A loop tryptophan stands out among the many charged residues of this site on 2-amino-4-hydroxy-6-hydroxymethyldihydropteridine diphosphokinase from an Armatimonadota bacterium. The binder is a nanobody, numbered sequentially along its chain. All structures and binding effects here are computed; none was measured.

Target sequence: MRVERPEEKTRKRCGYLSLGSNQGERRENLRKAVTALGKSGRIVVKRISRVYETAPIGEIAQADFLNLVVEIETQLSARELLAKTRQIEKEAGRVEGPRWGSRVIDIDILLLGAEQVKDEDLTIPHPRMLERAFVMVPLAELEPGLILENERAEMIAARLAKEQRIGAGIPL

Starting nanobody: QVQLVESGGGLVQPGGRLRLSCAASGFLGRPSINQWYRQSPGTERELVAAIDSRDGSTDYGDSVKGRFTISRDNAKTTVYLEMNSLKPEDTATYYCSAREWRVWYWGRGTQVTVSS

Computed backbone of the complex, before any changes:
């Protein structure tokens, strides 16, 4: 996936995370996860998109997701950021969380500066991001002019929103 | 295109064993969660087993604990359900499912029949 990157690197890098919840108190789960990111001491939460409700994709009966994108700044490496997001996911499910491998919150790394990573358990830019309205709509809210695969994020989001059911954004 | 294909079902006598396989293709990353469900006619789908690739933890339904084992071959992207000490009440269609980045995928199922 081609991403137009900043002209110069800095010590802190801008990143984007997609957060989703379809279990329990979904909005509160998102709020707690954003708070946990900011409390790490290594991640600065810069902007938070509105919250968008989407139907789950696939044939499994599930509750709708609430989704948002967070812009962060961090000096963490891609692997360190992944470890932190996994820690937050796990902690959110520790008390009265669902079993069966489920988590009450999902945190996916979309972009981290100009990183290009393709590992078994981590791919940056996120390999599915251009296919999902629940990612692209909130991302385009924050960065409408971001170029992904030679196309503006707002154009990608607009196209996906015509094809995939997504609610109006509401404040977190 | 993500596809999940179950195999290994069949007719077996009570007390017998089977190994179900779920072959996955089309994933762009490693699924975070794999599950097995089963459903008999006229009943709701029942969760049988789950495995979480993030920490390796497993979970089982009470009716199958100690008899069934879920496992995963990450190199072949295949998930297994080892079923031992099979009972007539285990008769059902068995479905595998997998989760990739908040999207769940299902297979079409494989029939297991436990009968004399």
């Amino acid at each position: 996936m081609r991403v137009e990157r900043p002209e110069e690197k800095t010590r802190k890098r801008c990143g984007y995370l997609s957060l989703g919840s379809n279990q329990g108190e979904r909005r509160e789960n998102l709020r707690k996860a954003v708070t946990a990111l900011g409390k790490s001491g290594r991640i600065v939460v810069k902007r938070i998109s509105r919250v968008y409700e989407t139907a789950p994709i696939g044939e499994i009966a599930q509750a709708d997701f609430l989704n948002l994108v967070v812009e962060i700044e961090t000096q963490l490496s891609a692997r360190e950021l992944l470890a932190k997001t996994r820690q937050i996911e796990k902690e959110a499910g520790r008390v009265e969380g669902p079993r069966w491998g489920s988590r009450v919150i999902d945190i996916d790394i979309l972009l981290l500066g100009a990183e290009q990573v393709k590992d078994e358990d981590l791919t940056i830019p996120h390999p599915r991001m251009l296919e999902r309205a629940f990612v692209m709509v909130p991302l385009a809210e924050l960065e409408p002019g971001l170029i992904l695969e030679n196309e503006r994020a707002e154009m990608i989001a607009a196209r996906l929103a015509k094809e995939q059911r997504i609610g109006a954004g509401i404040p977190l | 295109q993500v596809q999940l294909v179950e195999s290994g079902g069949g007719l077996v006598q009570p007390g017998g064993r089977l190994r179900l396989s779920c072959a996955a293709s089309g994933f762009l990353g490693r699924p975070s969660i794999n599950q097995w469900y089963r459903q008999s006619p006229g009943t709701e789908r029942e969760l049988v087993a789950a495995i979480d690739s993030r920490d390796g933890s497993t979970d089982y339904g009470d009716s199958v604990k100690g008899r069934f084992t879920i496992s995963r071959d990450n190199a072949k992207t295949t998930v297994y359900l080892e079923m031992n000490s099979l009972k007539p009440e285990d008769t059902a269609t068995y479905y595998c499912s997998a989760r990739e980045w908040r999207v769940w995928y299902w297979g079409r199922g494989t029939q297991v029949t436990v009968s004399s």

Initially, binder R102 in CDR3 reaches target S18, F65, N67 and D108, while binder L47, A50 and D59 surround that tryptophan, target W100. Each mutant is built on and compared with the template, the best design so far.

## Mutant 1

What does R54->K + E100->L + W101->I + V103->I do?

Prediction: Affinity falls sharply in the model. In the template, binder R54 and E100 form salt bridges with target E89 and R128, while binder W101 lies against target D108, H126 and R128. The mutant cannot be placed reliably, so no single edit can be blamed.

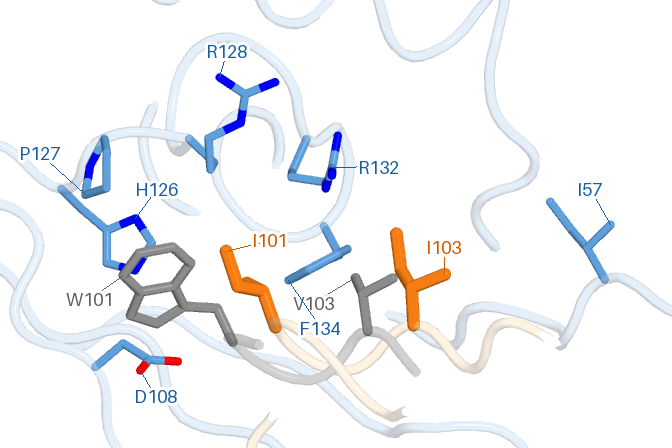
W101->I + V103->I near target I57, H126 and R128, with old side chains gray, new ones orange and target residues blue. Dashes in these pictures mark polar contacts in a single prediction; only those that persist from model to model count as bonds in the text.

## Mutant 2

How does E100->Y + Y105->H fare?

Prediction: It underperforms badly in silico. Binder Y100 finds no lasting partner, whereas the glutamate paired with target R128. Binder position 105 only grazes the target either way, making the lost salt bridge the likelier cause.

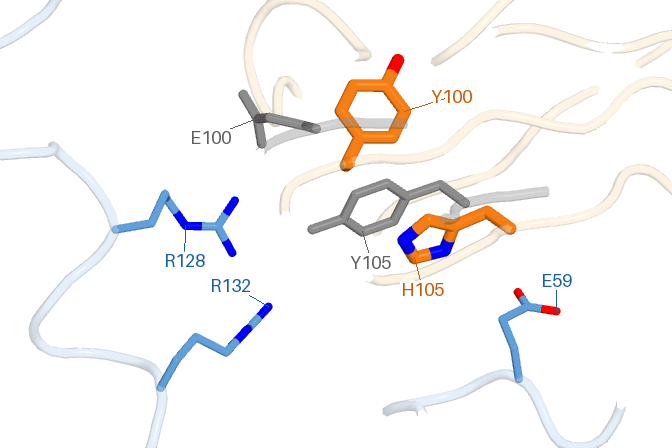
E100->Y + Y105->H near target E59, R128 and R132.

## Mutant 3

What follows from L28->K + S32->T + R99->Y + W101->F?

Prediction: Computed affinity hardly moves, and the template stays. Binder K28 gains a salt bridge to target E131, and binder F101 reaches target F134 and V135. Binder Y99 hydrogen-bonds to target D106 in place of a salt bridge, and binder D59 loses target R99. Gains and losses may cancel.

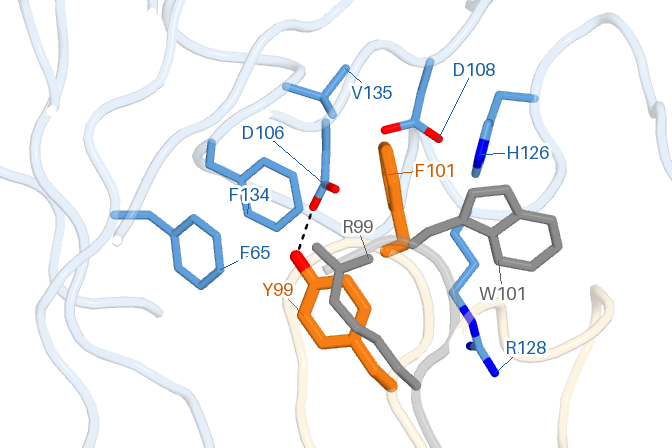
R99->Y + W101->F near target F65, D106, H126 and F134.

## Mutant 4

What happens with D59->F + V103->D?

Prediction: The modelled interface deteriorates. Binder F59 still touches target W100 but gives up the hydrogen bond to its backbone and the salt bridge to target R99. Binder R102 also loses target S18. These losses seem to outweigh a new salt bridge between binder D103 and target R132.

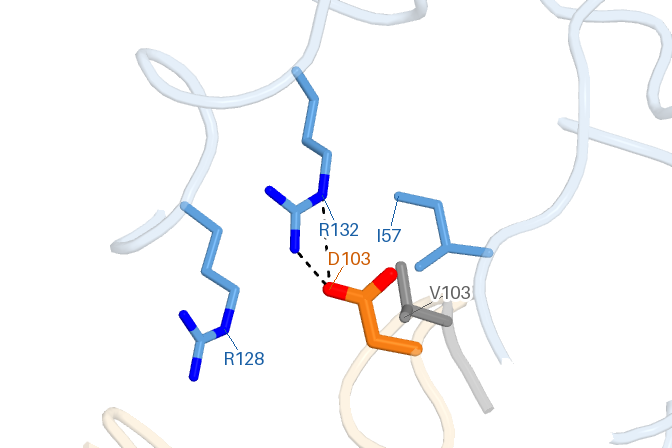
V103->D near target I57, R128 and R132.

## Mutant 5

How does L28->K + G29->A compare?

Prediction: Computed affinity rises, and this becomes the template. Binder K28 keeps leucine's contacts with target P127 and R128 and adds a salt bridge to E131, despite R128's like charge. Binder A29 just brushes target P127. The bridge plausibly helps, but it also formed in mutant 3 without net gain, and neither edit is tested alone.

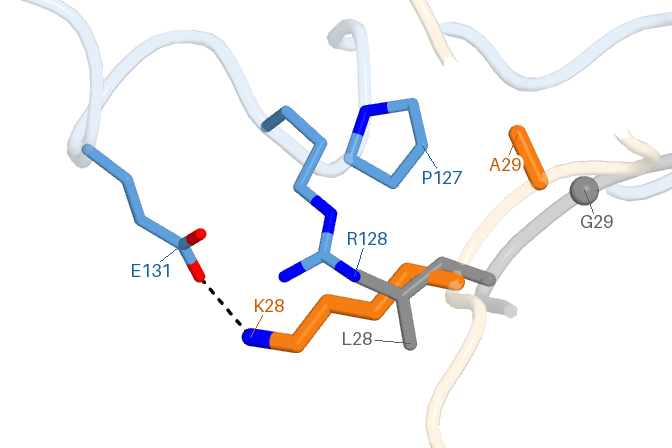
L28->K + G29->A near target P127, R128 and E131.

## Mutant 6

What comes of R30->N + Q35->N + R54->N + R99->Q?

Prediction: The set is expected to impair binding severely. It removes the charges pairing binder R30 with target D121, and binder R54 and R99 with target D106. Shorter, neutral amides probably serve these acids poorly, although no dependable pose emerges to show it.

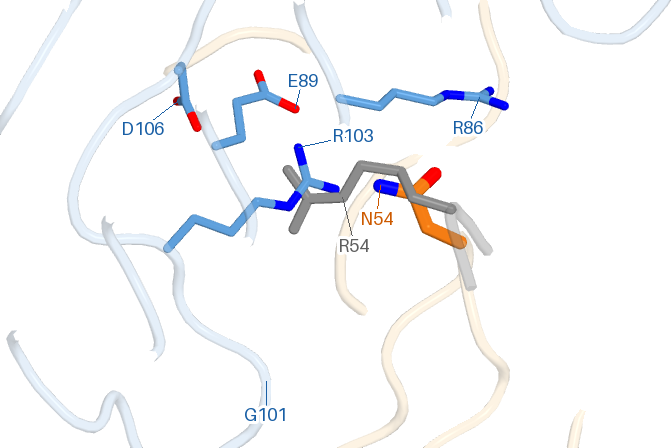
R54->N near target R86, E89, R103 and D106.

## Mutant 7

What does W101->L do alone?

Prediction: The modelled interface improves, and the edit is carried forward. Leucine keeps target D108, H126, R128, R132 and F134, while dropping L110, M129, V135 and a hydrogen bond to D108. Binder R102 gains a salt bridge to target D106, and the backbone of binder S32 bonds to target R103. A smaller hydrophobic residue may let the loops settle better.

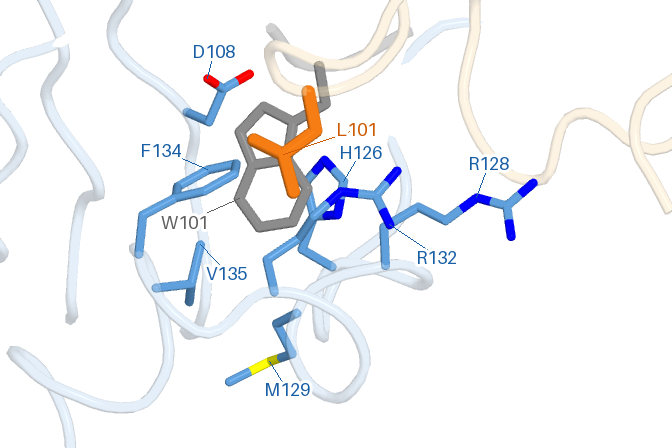
W101->L near target D108, H126, R128 and F134.

## Mutant 8

How about S32->F + L101->Q + V103->G + Y105->R?

Prediction: This mutant is modelled to bind far more weakly. With no trustworthy pose, explanations are tentative. Binder Q101 puts a polar group where leucine met target F134, binder G103 removes the side chain touching target I57, and binder R105 replaces a hydrogen-bond partner of target R132 with a like charge.

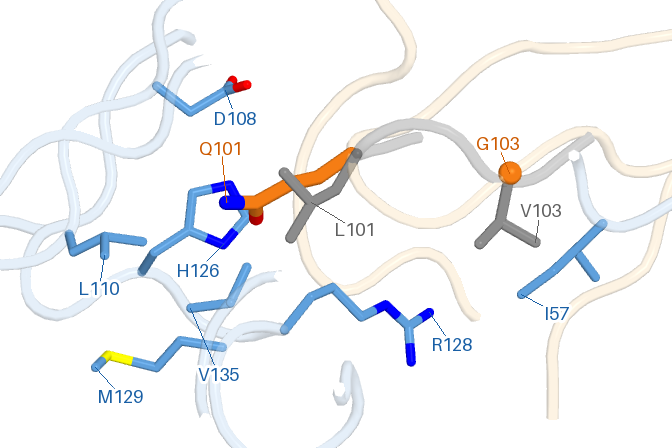
L101->Q + V103->G laid onto the template's pose, near target I57, D108 and H126.

## Mutant 9

What is the effect of R30->L?

Prediction: Modelled binding is essentially unchanged, so the template stands. Leucine retains contact with target D121 and releases E120, while the backbones of binder E100 and L101 gain hydrogen bonds to target R132. A positive charge at binder position 30 appears dispensable, even beside acids.

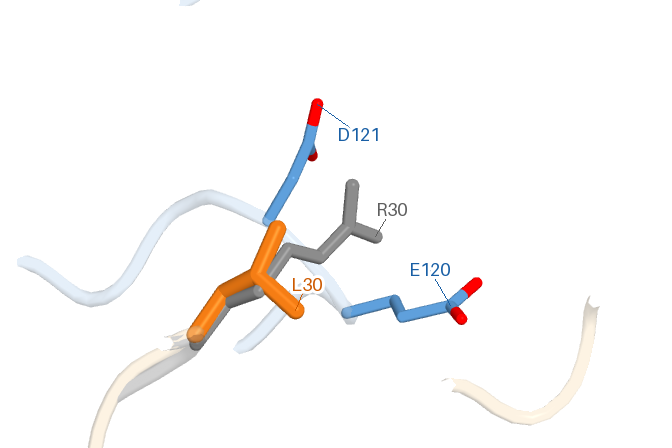
R30->L near target E120 and D121.

## Mutant 10

How does F27->W fare?

Prediction: It underperforms in silico. Either ring only skims target R128, so local contacts do not explain the result. Binder S32 loses its backbone hydrogen bond to target R103, suggesting that the larger ring disturbs CDR1.

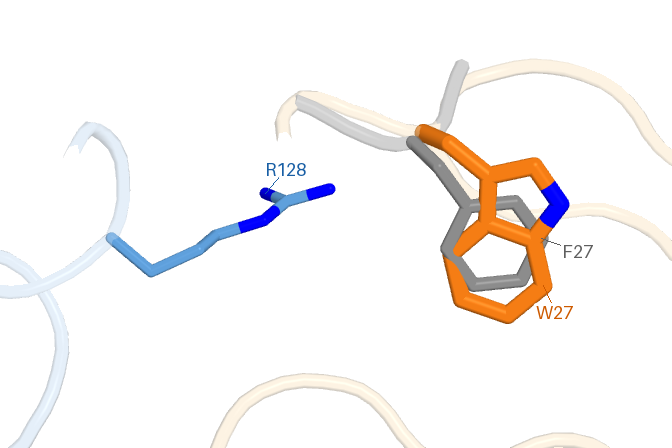
F27->W near target R128.

## Mutant 11

What does A29->P + S53->I change?

Prediction: Computed affinity falls. Binder P29 adds contacts with target D121 and L122, but binder K28 comes away from target P127 and R128, and binder I53 finds no stable partner. Rigid proline may reshape CDR1 at its neighbour's expense, though the edits are not separated.

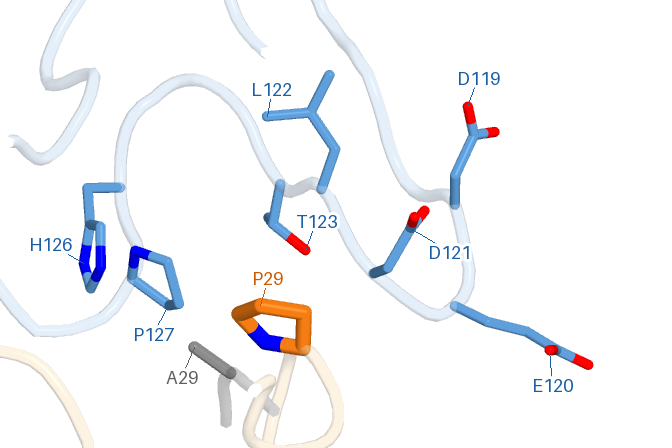
A29->P near target D121, L122 and P127.

## Mutant 12

What results from S32->R + D52->T + R99->G + V103->L?

Prediction: The modelled interface deteriorates drastically, with no reliable placement. The salt bridges from binder D52 to target R103 and from binder R99 to target D106 can no longer form. Binder R32 might also repel target R103.

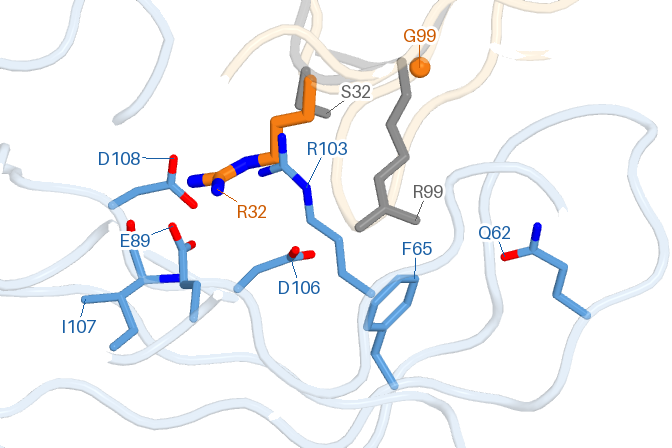
S32->R + R99->G laid onto the template's pose, near target F65, R103 and D106.

## Mutant 13

How does R30->L + S32->T + I33->D + W104->R compare?

Prediction: It outperforms the template in silico and replaces it. Binder T32 rests against target R103 instead of hydrogen-bonding to it, and binder L30 keeps target D121. Binder D33 loses isoleucine's contacts with target G101 and R103, while binder position 104 stays peripheral.

Elsewhere, binder R54 bonds to the backbone of target I107, and the backbone of binder E100 to target R132, although polar links to target R99 and W100 disappear. These mixed changes do not clearly explain the gain or single out an edit.

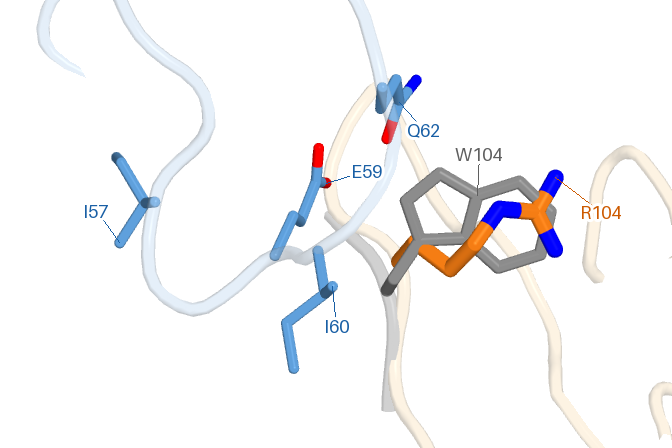
W104->R near target I57, E59, I60 and Q62.

## Mutant 14

What happens with D59->S?

Prediction: Computed affinity holds steady, and the edit is not kept. Serine still touches target W100, and binder Q35 takes over hydrogen bonding to the backbone of target G101. Binder D59 had already lost its salt bridge, which may make its charge expendable.

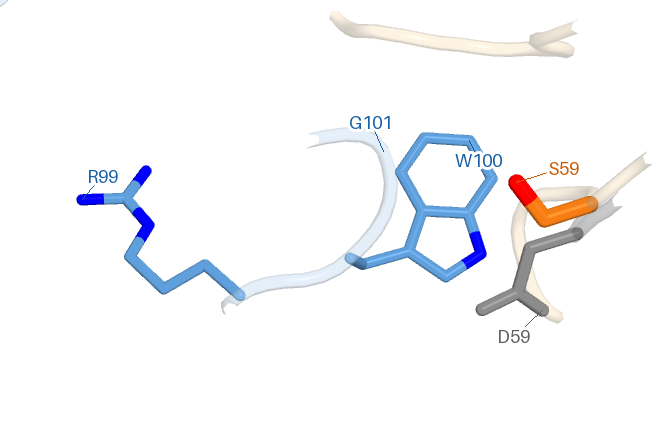
D59->S near target R99, W100 and G101.

## Mutant 15

What does L30->R + L101->F do?

Prediction: The mutant is expected to bind more weakly. Binder F101 adds contact with target S18, but binder positions 100 and 101 lose their backbone hydrogen bonds to target R132. Binder position 30 touches target D121 either way and mattered little in mutant 9, so the bulkier ring is the likelier cause.

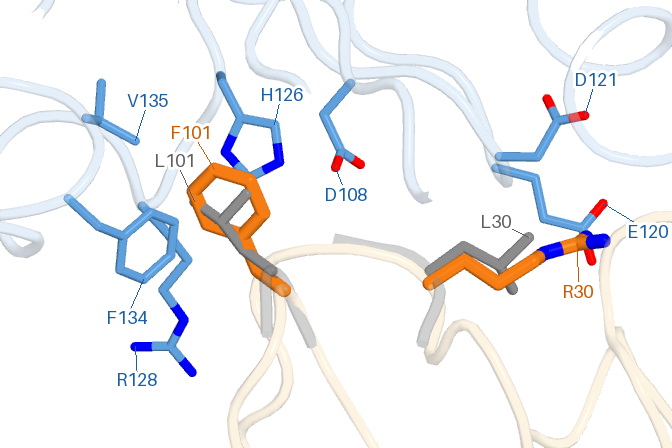
L30->R + L101->F near target D108, D121, H126 and F134.

## What this target wants

The best design is mutant 13, which far outperforms the start in silico and has a confidently modelled interface. It carries L28->K + G29->A + R30->L + S32->T + I33->D + W101->L + W104->R.

Final nanobody: QVQLVESGGGLVQPGGRLRLSCAASGFKALPTDNQWYRQSPGTERELVAAIDSRDGSTDYGDSVKGRFTISRDNAKTTVYLEMNSLKPEDTATYYCSARELRVRYWGRGTQVTVSS

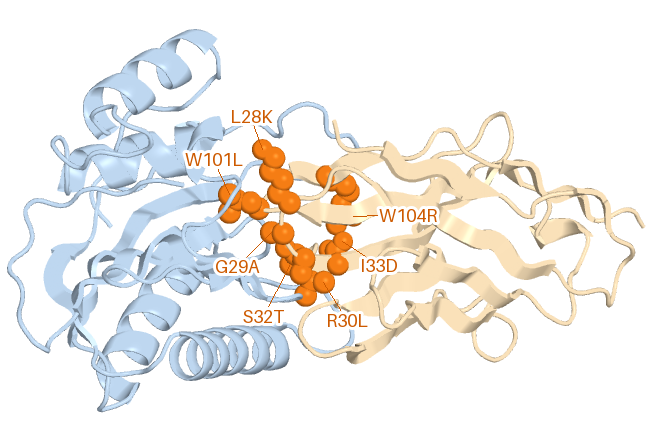
The final complex, with the target pale blue, the binder pale orange and side chains that differ from the start as orange spheres.

The predictions favor a compact hydrophobic residue amid charged partners. Leucine is preferred to tryptophan at binder position 101, against target H126 and F134. Beside it, binder E100 pairs with target R128, and binder R102, never edited, reaches target S18, N67 and D108.

Around this core, the favored design pairs binder K28, D52, R54 and R99 with target E131, R103, E89 and D106, respectively. Binder V103 and Y105 meet target R132, while binder L47 and a small polar residue at 59 cover target W100. Binder position 30 accepts leucine or arginine.

The predictions disfavor tryptophan at binder position 27. Less certainly, because the edits came in groups, they also disfavor proline at 29, tyrosine at 100, phenylalanine at 59, phenylalanine in place of leucine at 101, and removing several salt bridges at once.